Nanobody variants against an Actinoallomurus crystallin domain protein

The target is a beta/gamma crystallin domain-containing protein from Actinoallomurus.

Target sequence: MISVSRKPIKCAGIIAGAATLFMSLFSGPAFAINDVDCVSSDFLQIWYHDGEHSYESLCFANSGTIFPWGHNTIRWIDKVSTGNNDVIIHDDNRTDVYISRWNIVTYPNRPMATNHLTIQ

Starting nanobody, numbered sequentially along the chain: EVQVVESGGGLVQPGGSLRLSCAASGFNFGSYNMLLGWYRQAPGNQHERVAIISRSGRTDYPDSVKGRFTISRDNAKNTGYLQMNSLKSEDTAVYYCAAFDNSSINDDYWGQGTQVTVSS

Folding the sequences together gives this model.
């Protein structure tokens, strides 16, 4: 229920066209992991907080590794919904956390502290 | 208030079939960020996901039930279903319907469970 902010996130349209007229659409979006608007449960969605009492979420599509807040910035992950993605959360305090697709996991006692994640 | 309620459990012989229903009230299964899942818990075990369906219609099943269980939903009736065929004694558990509304971190709704017992 709590959603106190959002980032402007470009929607990563997974472009699955066979027409040559639309081949230029592939040159714009990267085929690597990117953030997307949180408008589908098929996307990886993470809820996190910083040192303030606010819960924000980010959504991601496509395989790859991303540092959503930059390489030097840690956030605390409270909940993950993997959607159609097999995911690694790189927890700075523990070994990597592997979460297979179509899982929803909460971390009520000890949020994961991370600066990057991977969609396999 | 938001609720989900399971029905359709019971006692069945090995090889039999059951159809579970999940009736929702207070929210809309057709929400873009909605996931519907069926989970089960046998005594001494953790919850196991046995089926999930996304708003876009993507489904997933673990190998233990793939080919035997089918999840579906009727958004107009705000109702989900789990068709369970070729039941085995290993399928004996309490089955839970879960609805996940990923528009907020706190909008996960679980039913009270319905007992399924597969016994000769």
């Amino acid at each position: 229920m709590i959603s106190v902010s959002r980032k402007p996130i470009k929607c990563a349209g997974i472009i699955a066209g066979a027409a040559t007229l639309f081949m230029s659409l592939f040159s714009g979006p990267a085929f690597a992991i990117n953030d997307v608007d949180c408008v589908s449960s098929d996307f990886l969605q993470i809820w996190y907080h910083d040192g303030e009492h606010s819960y924000e979420s980010l959504c991601f599509a496509n395989s790859g590794t991303i540092f959503p807040w930059g390489h030097n910035t840690i956030r605390w992950i409270d909940k993950v919904s993997t959607g159609n993605n097999d995911v690694i959360i790189h927890d700075d305090n523990r070994t990597d956390v592997y979460i297979s697709r179509w899982n929803i996991v909460t971390y009520p006692n000890r949020p994961m502290a991370t600066n990057h994640l991977t969609i396999q | 208030e938001v609720q989900v309620v399971e029905s359709g459990g019971g006692l069945v012989q090995p090889g039999g079939s059951l159809r579970l229903s999940c009736a929702a009230s207070g929210f809309n299964f057709g929400s873009y960020n909605m996931l519907l899942g069926w989970y089960r818990q046998a005594p001494g075990n953790q919850h196991e996901r046995v089926a999930i369906i996304s708003r876009s219609g993507r489904t997933d099943y673990p190998d233990s039930v793939k080919g035997r269980f089918t999840i579906s939903r009727d958004n107009a009736k705000n109702t989900g279903y789990l068709q369970m065929n070729s039941l085995k004694s290993e399928d004996t558990a309490v089955y839970y319907c879960a609805a996940f509304d990923n528009s907020s971190i706190n909008d996960d709704y679980w039913g009270q469970g319905t007992q399924v017992t597969v016994s000769s």

All structures and binding effects here are computed and await experimental confirmation.

Step 1. The changes p.Asp60Ile/p.Asn102Thr replace a CDR2 aspartate lying against target Trp102 and a CDR3 asparagine that touches target Trp47 and hydrogen-bonds to Gln45 and Ser81. The predicted grip on the target loosens, so the starting design remains the running best. No reliable pose emerges to show which change is responsible.

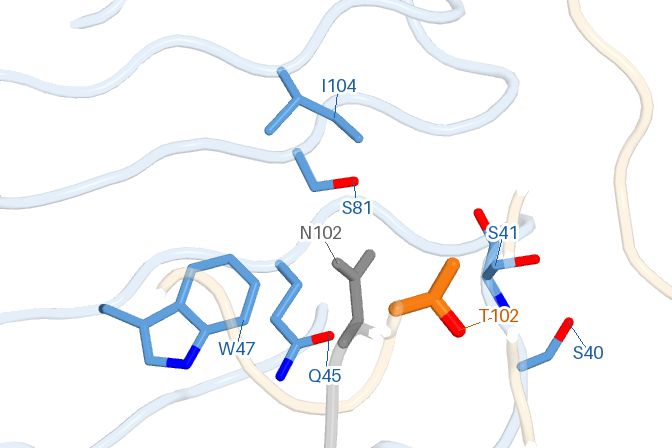
The p.Asn102Thr change overlaid on the earlier pose, with the old side chain gray, the new one orange, and target residues including Gln45, Trp47 and Ser81 blue. In every panel, a dashed line is a polar contact in that particular model; the discussion ignores those that don't recur across predictions.

Step 2. In p.Tyr32Ser/p.Asn102Leu, the same asparagine changes along with a CDR1 tyrosine resting on target Val39. The computed strength of binding grows, and both changes carry forward. Binder Ser32 makes no stable contact, while Leu102 keeps the backbone bond to target Gln45 and nestles against Ser41, Trp47 and Ser81. Leucine may suit this partly aromatic surface better than a polar amide, though neither change is tested alone.

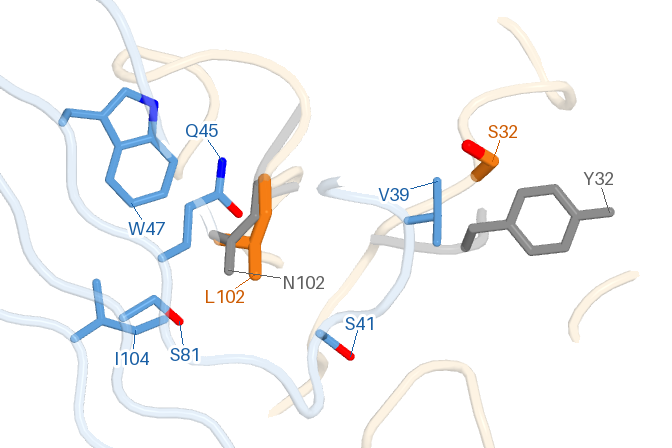
The p.Tyr32Ser/p.Asn102Leu changes with target Val39, Ser41, Gln45, Trp47 and Ser81.

Step 3. The pair p.Ser54Thr/p.Ser104Arg alters a CDR2 serine that hydrogen-bonds to target Asp42 and touches Trp102, and a CDR3 serine grazing target Trp47 and Lys79. Predicted effect on affinity: strongly detrimental. The pose is uncertain, but threonine's extra methyl may crowd a tight site.

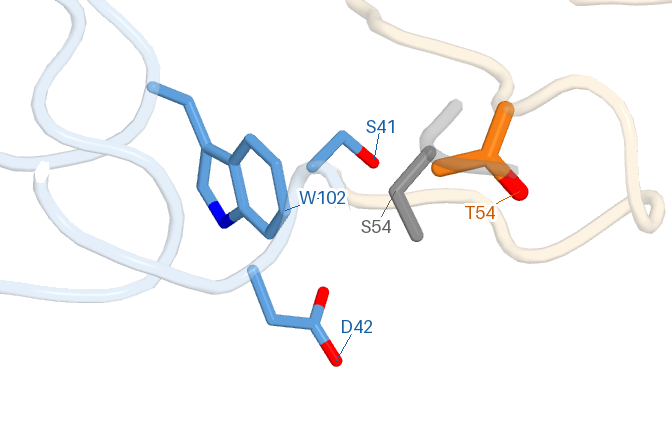
The p.Ser54Thr change with target Ser41, Asp42 and Trp102.

Step 4. Both changes in p.Ile105Leu/p.Asp108Glu fall in CDR3, where the isoleucine contacts target Trp47, Tyr55 and Lys79, and the aspartate forms a salt bridge with that lysine. They render the modelled binder far less potent at binding the target. No dependable pose results; since charge and hydrophobicity are conserved, shape or reach probably matters.

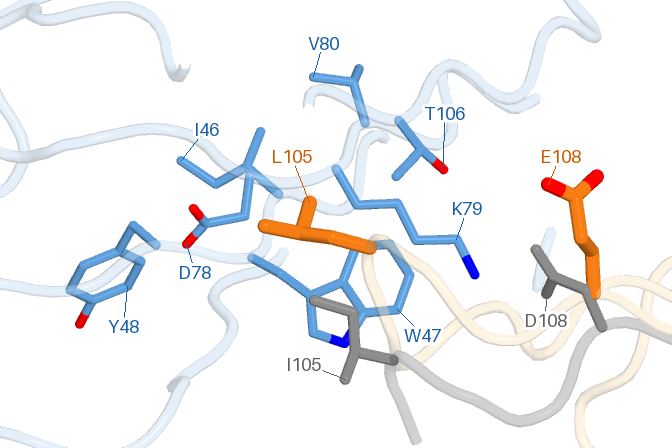
The p.Ile105Leu/p.Asp108Glu changes overlaid on the earlier pose, near target Trp47 and Lys79.

Step 5. With p.Arg58Ser/p.Ser104Arg, the peripheral CDR3 serine changes alongside a CDR2 arginine that pairs with target Asp42 and leans on Trp102. We'd expect binding on par with that of the running best, which stays. Binder Ser58 hydrogen-bonds to target Asp42 and still touches Trp102, perhaps compensating for the salt bridge. Binder Arg104 hardly reaches the target, and its tolerance here points toward threonine as the problem in step 3.

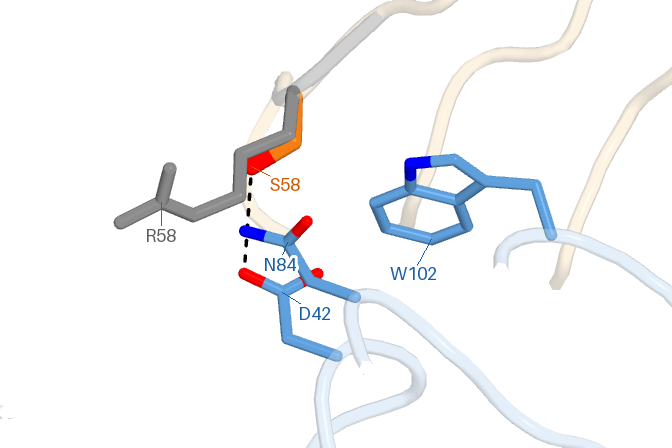
The p.Arg58Ser change with target Asp42, Asn84 and Trp102.

Step 6. The changes p.Met34Ala/p.Asn106Phe replace a CDR1 methionine brushing target Ser41 and a CDR3 asparagine without a consistent partner. The binder is now predicted to bind more readily, and both changes are kept. Binder Ala34 remains marginal, while Phe106 meets target Tyr55. That aromatic contact plausibly helps, though the alanine may also contribute.

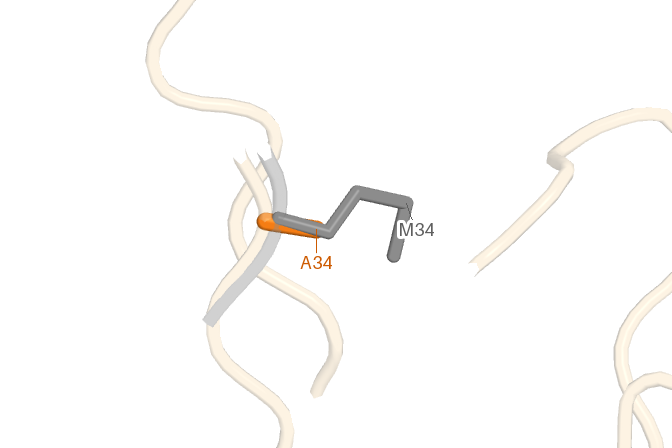
The p.Met34Ala change, with no target residue near enough to draw.

Step 7. In p.Ser54His/p.Asp108Gln, the binder exchanges a serine bonded to target Asp42 and the aspartate paired with target Lys79. Its modelled grip loosens sharply. The complex cannot be placed reliably, but histidine may be too bulky, and neutral glutamine cannot form the salt bridge.

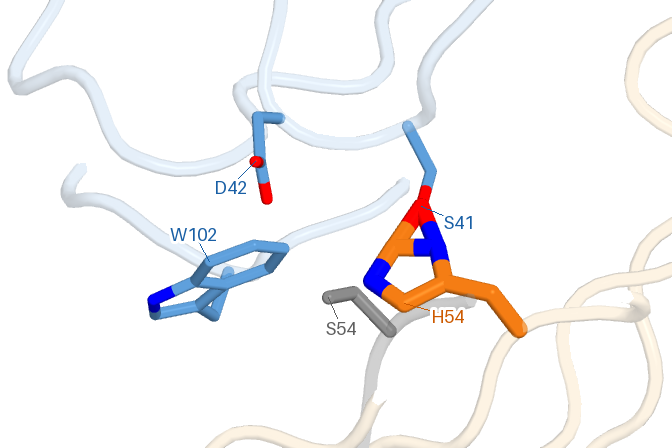
The p.Ser54His change with target Ser41, Asp42 and Trp102.

Step 8. The pair p.Asn33Val/p.Ile105Pro replaces a CDR1 asparagine touching target Ser40 and Ser41, and the isoleucine on target Trp47, Tyr55 and Lys79. The predicted strength of binding persists, and neither change is kept. Binder Val33 disengages, while Pro105 retains both aromatic contacts and a backbone bond to target Lys79. Binder Ser54 and Ser56 lose their bonds to target Asp42; the contacts do not explain why this costs so little.

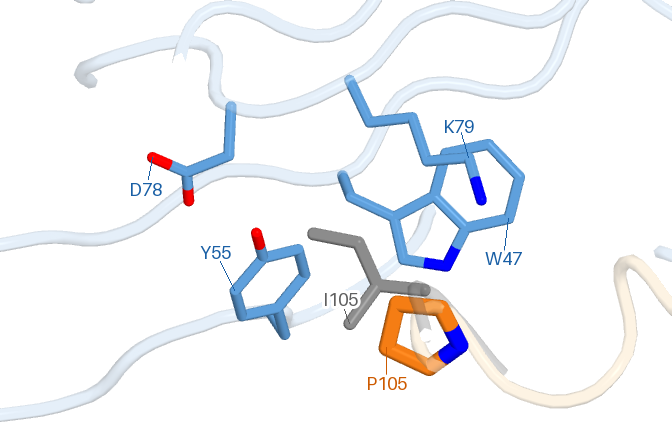
The p.Ile105Pro change with target Trp47, Tyr55 and Lys79.

Step 9. The changes p.Leu35His/p.Arg58Asn affect a CDR1 leucine seated against target Ser41, Trp102 and Ile104, and the arginine paired with target Asp42. Expected effect on affinity: strongly detrimental. The new contacts are uncertain. Because binder position 58 tolerates serine, polar histidine in a largely hydrophobic site is the likelier cause.

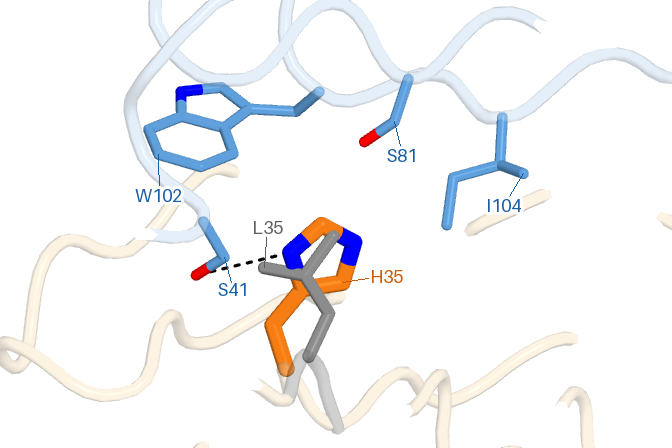
The p.Leu35His change with target Ser41, Trp102 and Ile104.

Step 10. With p.Ser54His/p.Ile105Asp, the serine beside target Asp42 and Trp102 changes together with the isoleucine on target Trp47 and Tyr55. This is predicted to render the binder far less potent at binding. No credible pose is available, but crowding by histidine and a charge against aromatic rings could each hurt.

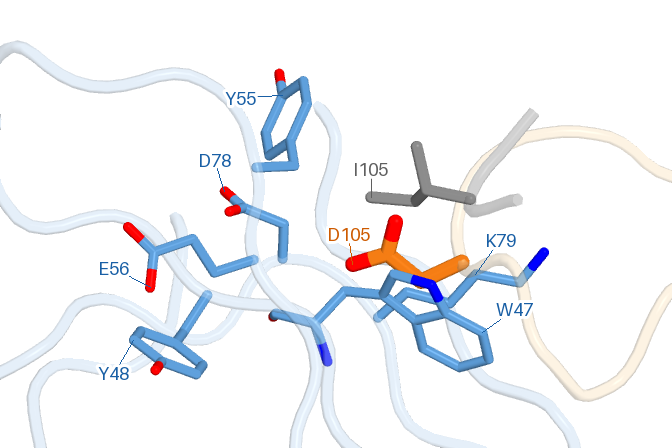
The p.Ile105Asp change overlaid on the earlier pose, near target Trp47, Tyr55, Asp78 and Lys79.

Step 11. In CDR3, p.Leu102Trp/p.Ser104Leu enlarges the leucine against target Ser41, Trp47 and Ser81, and the serine skimming target Lys79. We'd expect binding to be much weaker than the running best's. The pose is unresolved; tryptophan may overfill the space that leucine fits.

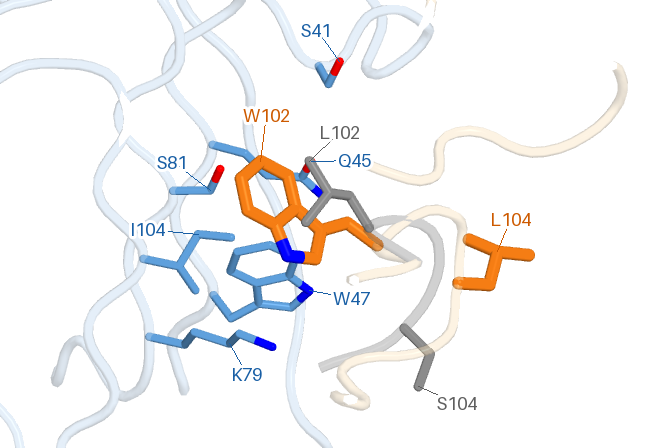
The p.Leu102Trp/p.Ser104Leu changes overlaid on the earlier pose, near target Trp47, Lys79 and Ser81.

Step 12. The pair p.Ser56Thr/p.Phe100Gly replaces a CDR2 serine bonded to target Asp42 and a CDR3 phenylalanine covering target Ile104. The modelled binder now binds far less readily. Its placement is unreliable, but glycine removes a hydrophobic ring and may loosen the loop, while threonine could disturb the hydrogen bond.

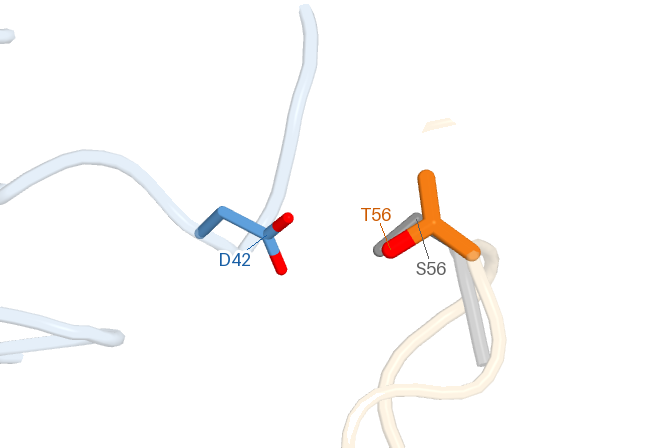
The p.Ser56Thr change overlaid on the earlier pose, beside target Asp42.

Step 13. The changes p.Ile52Val/p.Ile105Leu alter two isoleucines, one in CDR2 touching target Trp102, the other on target Trp47, Tyr55 and Lys79. The computed grip loosens greatly, with no trustworthy pose. Leucine also appears in step 4, which casts suspicion on it, although the shorter valine may lose packing too.

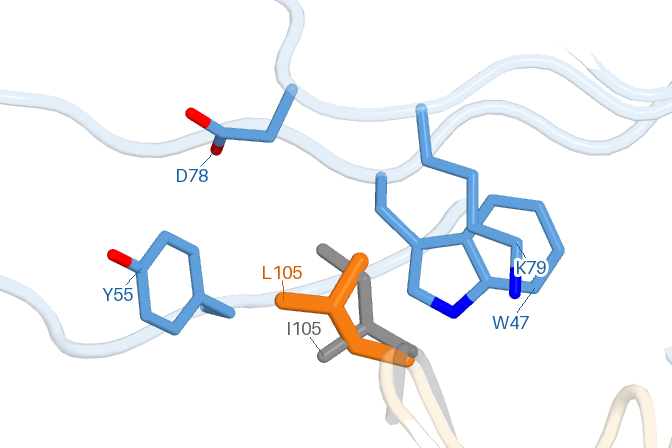
The p.Ile105Leu change with target Trp47, Tyr55 and Lys79.

Step 14. In p.Leu35Arg/p.Ser104Arg, arginines replace the leucine on target Trp102 and Ile104 and the peripheral CDR3 serine. The predicted strength of binding shrinks markedly. Binder Arg35 keeps those two contacts and hydrogen-bonds to target Ser41 and Ser81, and binder Arg104 gains a backbone bond to target Lys79. However, binder Phe106 leaves target Tyr55. Burying a charge at position 35 may cost more than the new bonds repay.

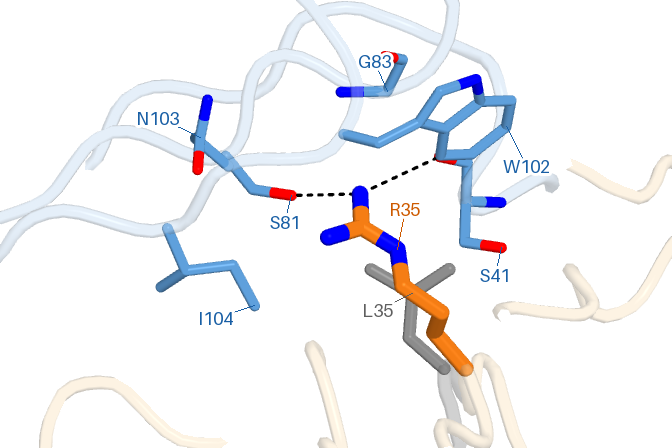
The p.Leu35Arg change with target Ser41, Ser81, Trp102 and Ile104.

Step 15. The pair p.Leu35Asn/p.Asp60Ile replaces two binder residues that both touch target Trp102. Computed effect on affinity: strongly detrimental. Without a reliable pose the cause is open, as both a polar residue at 35 and isoleucine at 60 feature in earlier setbacks.

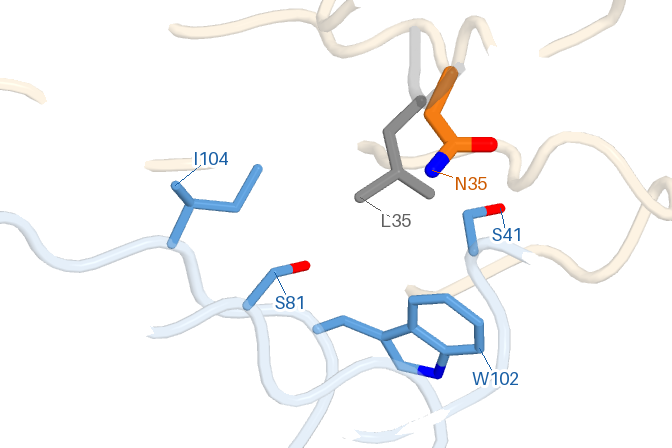
The p.Leu35Asn change overlaid on the earlier pose, near target Trp102 and Ile104.

Step 16. The changes p.Arg55Ser/p.Ile105Tyr replace a CDR2 arginine that only brushes target Ser41, and the isoleucine on target Trp47, Tyr55 and Lys79. They render the modelled binder more potent at binding, and both carry forward. Binder Ser55 hydrogen-bonds to the backbone and side chain of target Ser41, and binder Ser32 gains a backbone bond there. Binder Tyr105 keeps isoleucine's contacts and extends to target Asp78 and Thr106. A closer loop fit, broader aromatic coverage or both may account for the gain.

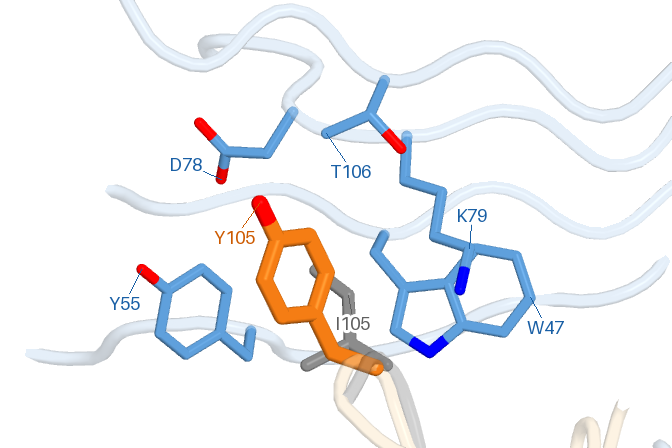
The p.Ile105Tyr change, with the old binder overlaid on the new pose, near target Trp47, Tyr55, Asp78, Lys79 and Thr106.

Step 17. With p.Leu102Asn/p.Tyr105Leu, two CDR3 residues lying against target Trp47 change together. We'd expect binding to be far weaker than the running best's. Binder Asn102 lacks the packing against target Ser41 and Ser81, and binder Leu105 misses target Asp78 and Thr106. Reduced coverage of the strands is the likely reason.

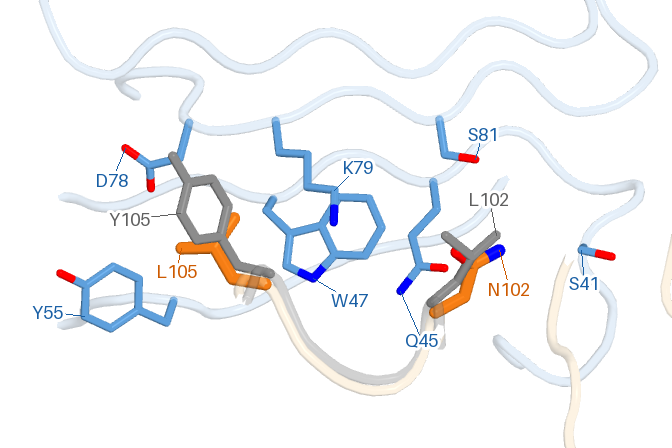
The p.Leu102Asn/p.Tyr105Leu changes, with the old binder overlaid on the new pose, near target Trp47, Tyr55 and Ser81.

Step 18. The pair p.Phe100Gln/p.Phe106Val replaces the rings on target Ile104 and Tyr55, respectively. The binder is now expected to bind much less readily. Its Gln100 still touches target Ile104, but its Val106 has no lasting contact and its Tyr105 leaves target Thr106. Lost hydrophobic packing at either position could be responsible.

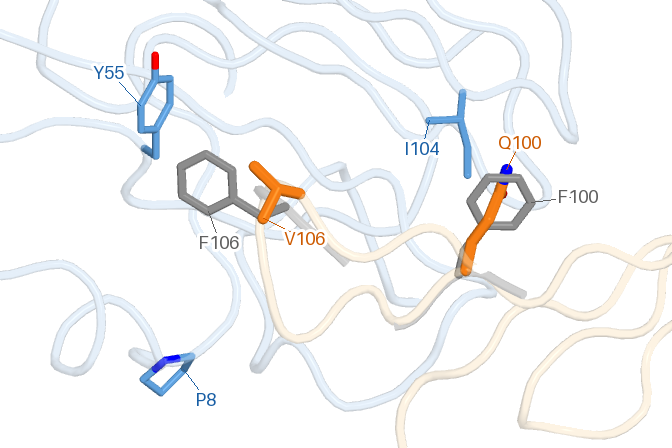
The p.Phe100Gln/p.Phe106Val changes with target Pro8, Tyr55 and Ile104.

Step 19. In p.Asp60Ile/p.Ser104His, the aspartate on target Trp102 changes with the serine near target Trp47 and Lys79. The predicted grip loosens sharply. Both new residues keep similar contacts, so local packing does not explain the result, although CDR1 rearranges its bonds to target Cys38 and Ser41. Every variant carrying Ile60 fares worse, making it the stronger suspect.

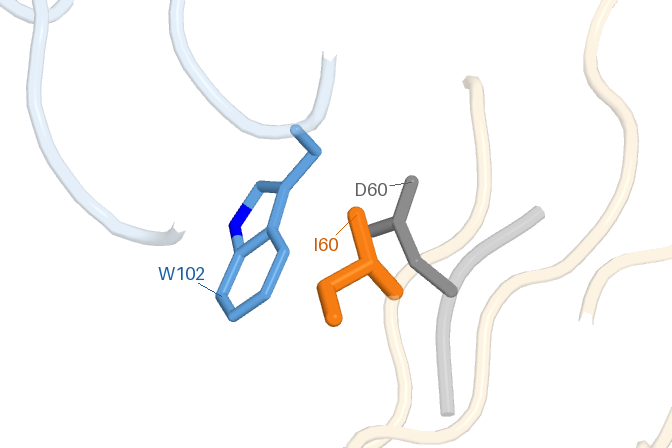
The p.Asp60Ile change beside target Trp102.

The best design overall comes from step 16 and carries p.Tyr32Ser/p.Met34Ala/p.Arg55Ser/p.Asn102Leu/p.Ile105Tyr/p.Asn106Phe. Its predicted binding is far better than the starting design's, with moderate confidence in the interface.

Final sequence: EVQVVESGGGLVQPGGSLRLSCAASGFNFGSSNALLGWYRQAPGNQHERVAIISSSGRTDYPDSVKGRFTISRDNAKNTGYLQMNSLKSEDTAVYYCAAFDLSSYFDDYWGQGTQVTVSS

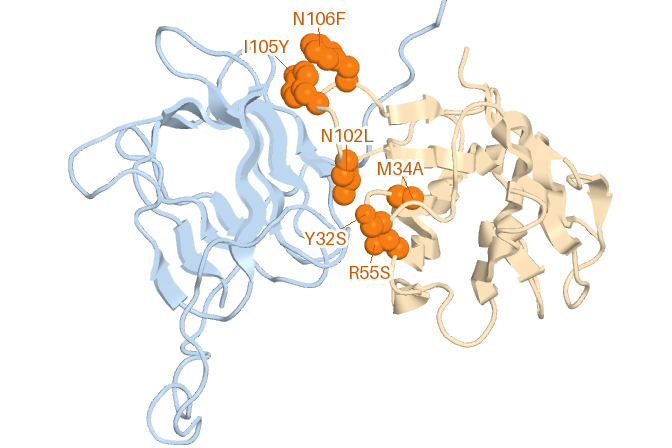
The whole final complex, with the target pale blue, the binder pale orange and side chains that differ from the start as orange spheres.

The predictions favor hydrophobic and aromatic CDR3 side chains across the target's strands, although paired changes leave individual contributions uncertain. Binder Phe100 covers target Ile104, binder Leu102 and Tyr105 share target Trp47, and binder Tyr105 and Phe106 meet target Tyr55. Binder Asp108 supplies the opposite charge for target Lys79.

At the target's loops, they favor small side chains: binder Ser32, Ala34 and Ser55 hydrogen-bond to target Ser41, largely through their backbones, and binder Ser54 and Ser56 bond to target Asp42. Target Trp102 is surrounded by binder Leu35, Ile52, Arg58, Asp60 and framework Arg49, which also bonds to target Asn103.

Binder positions 33, 58 and 104 appear to allow some variation. The predictions disfavor variants with polar or charged residues at 35, larger residues at 54, isoleucine at 60, tryptophan at 102, or leucine or aspartate at 105, as well as those that give up Phe100, Phe106 or Asp108.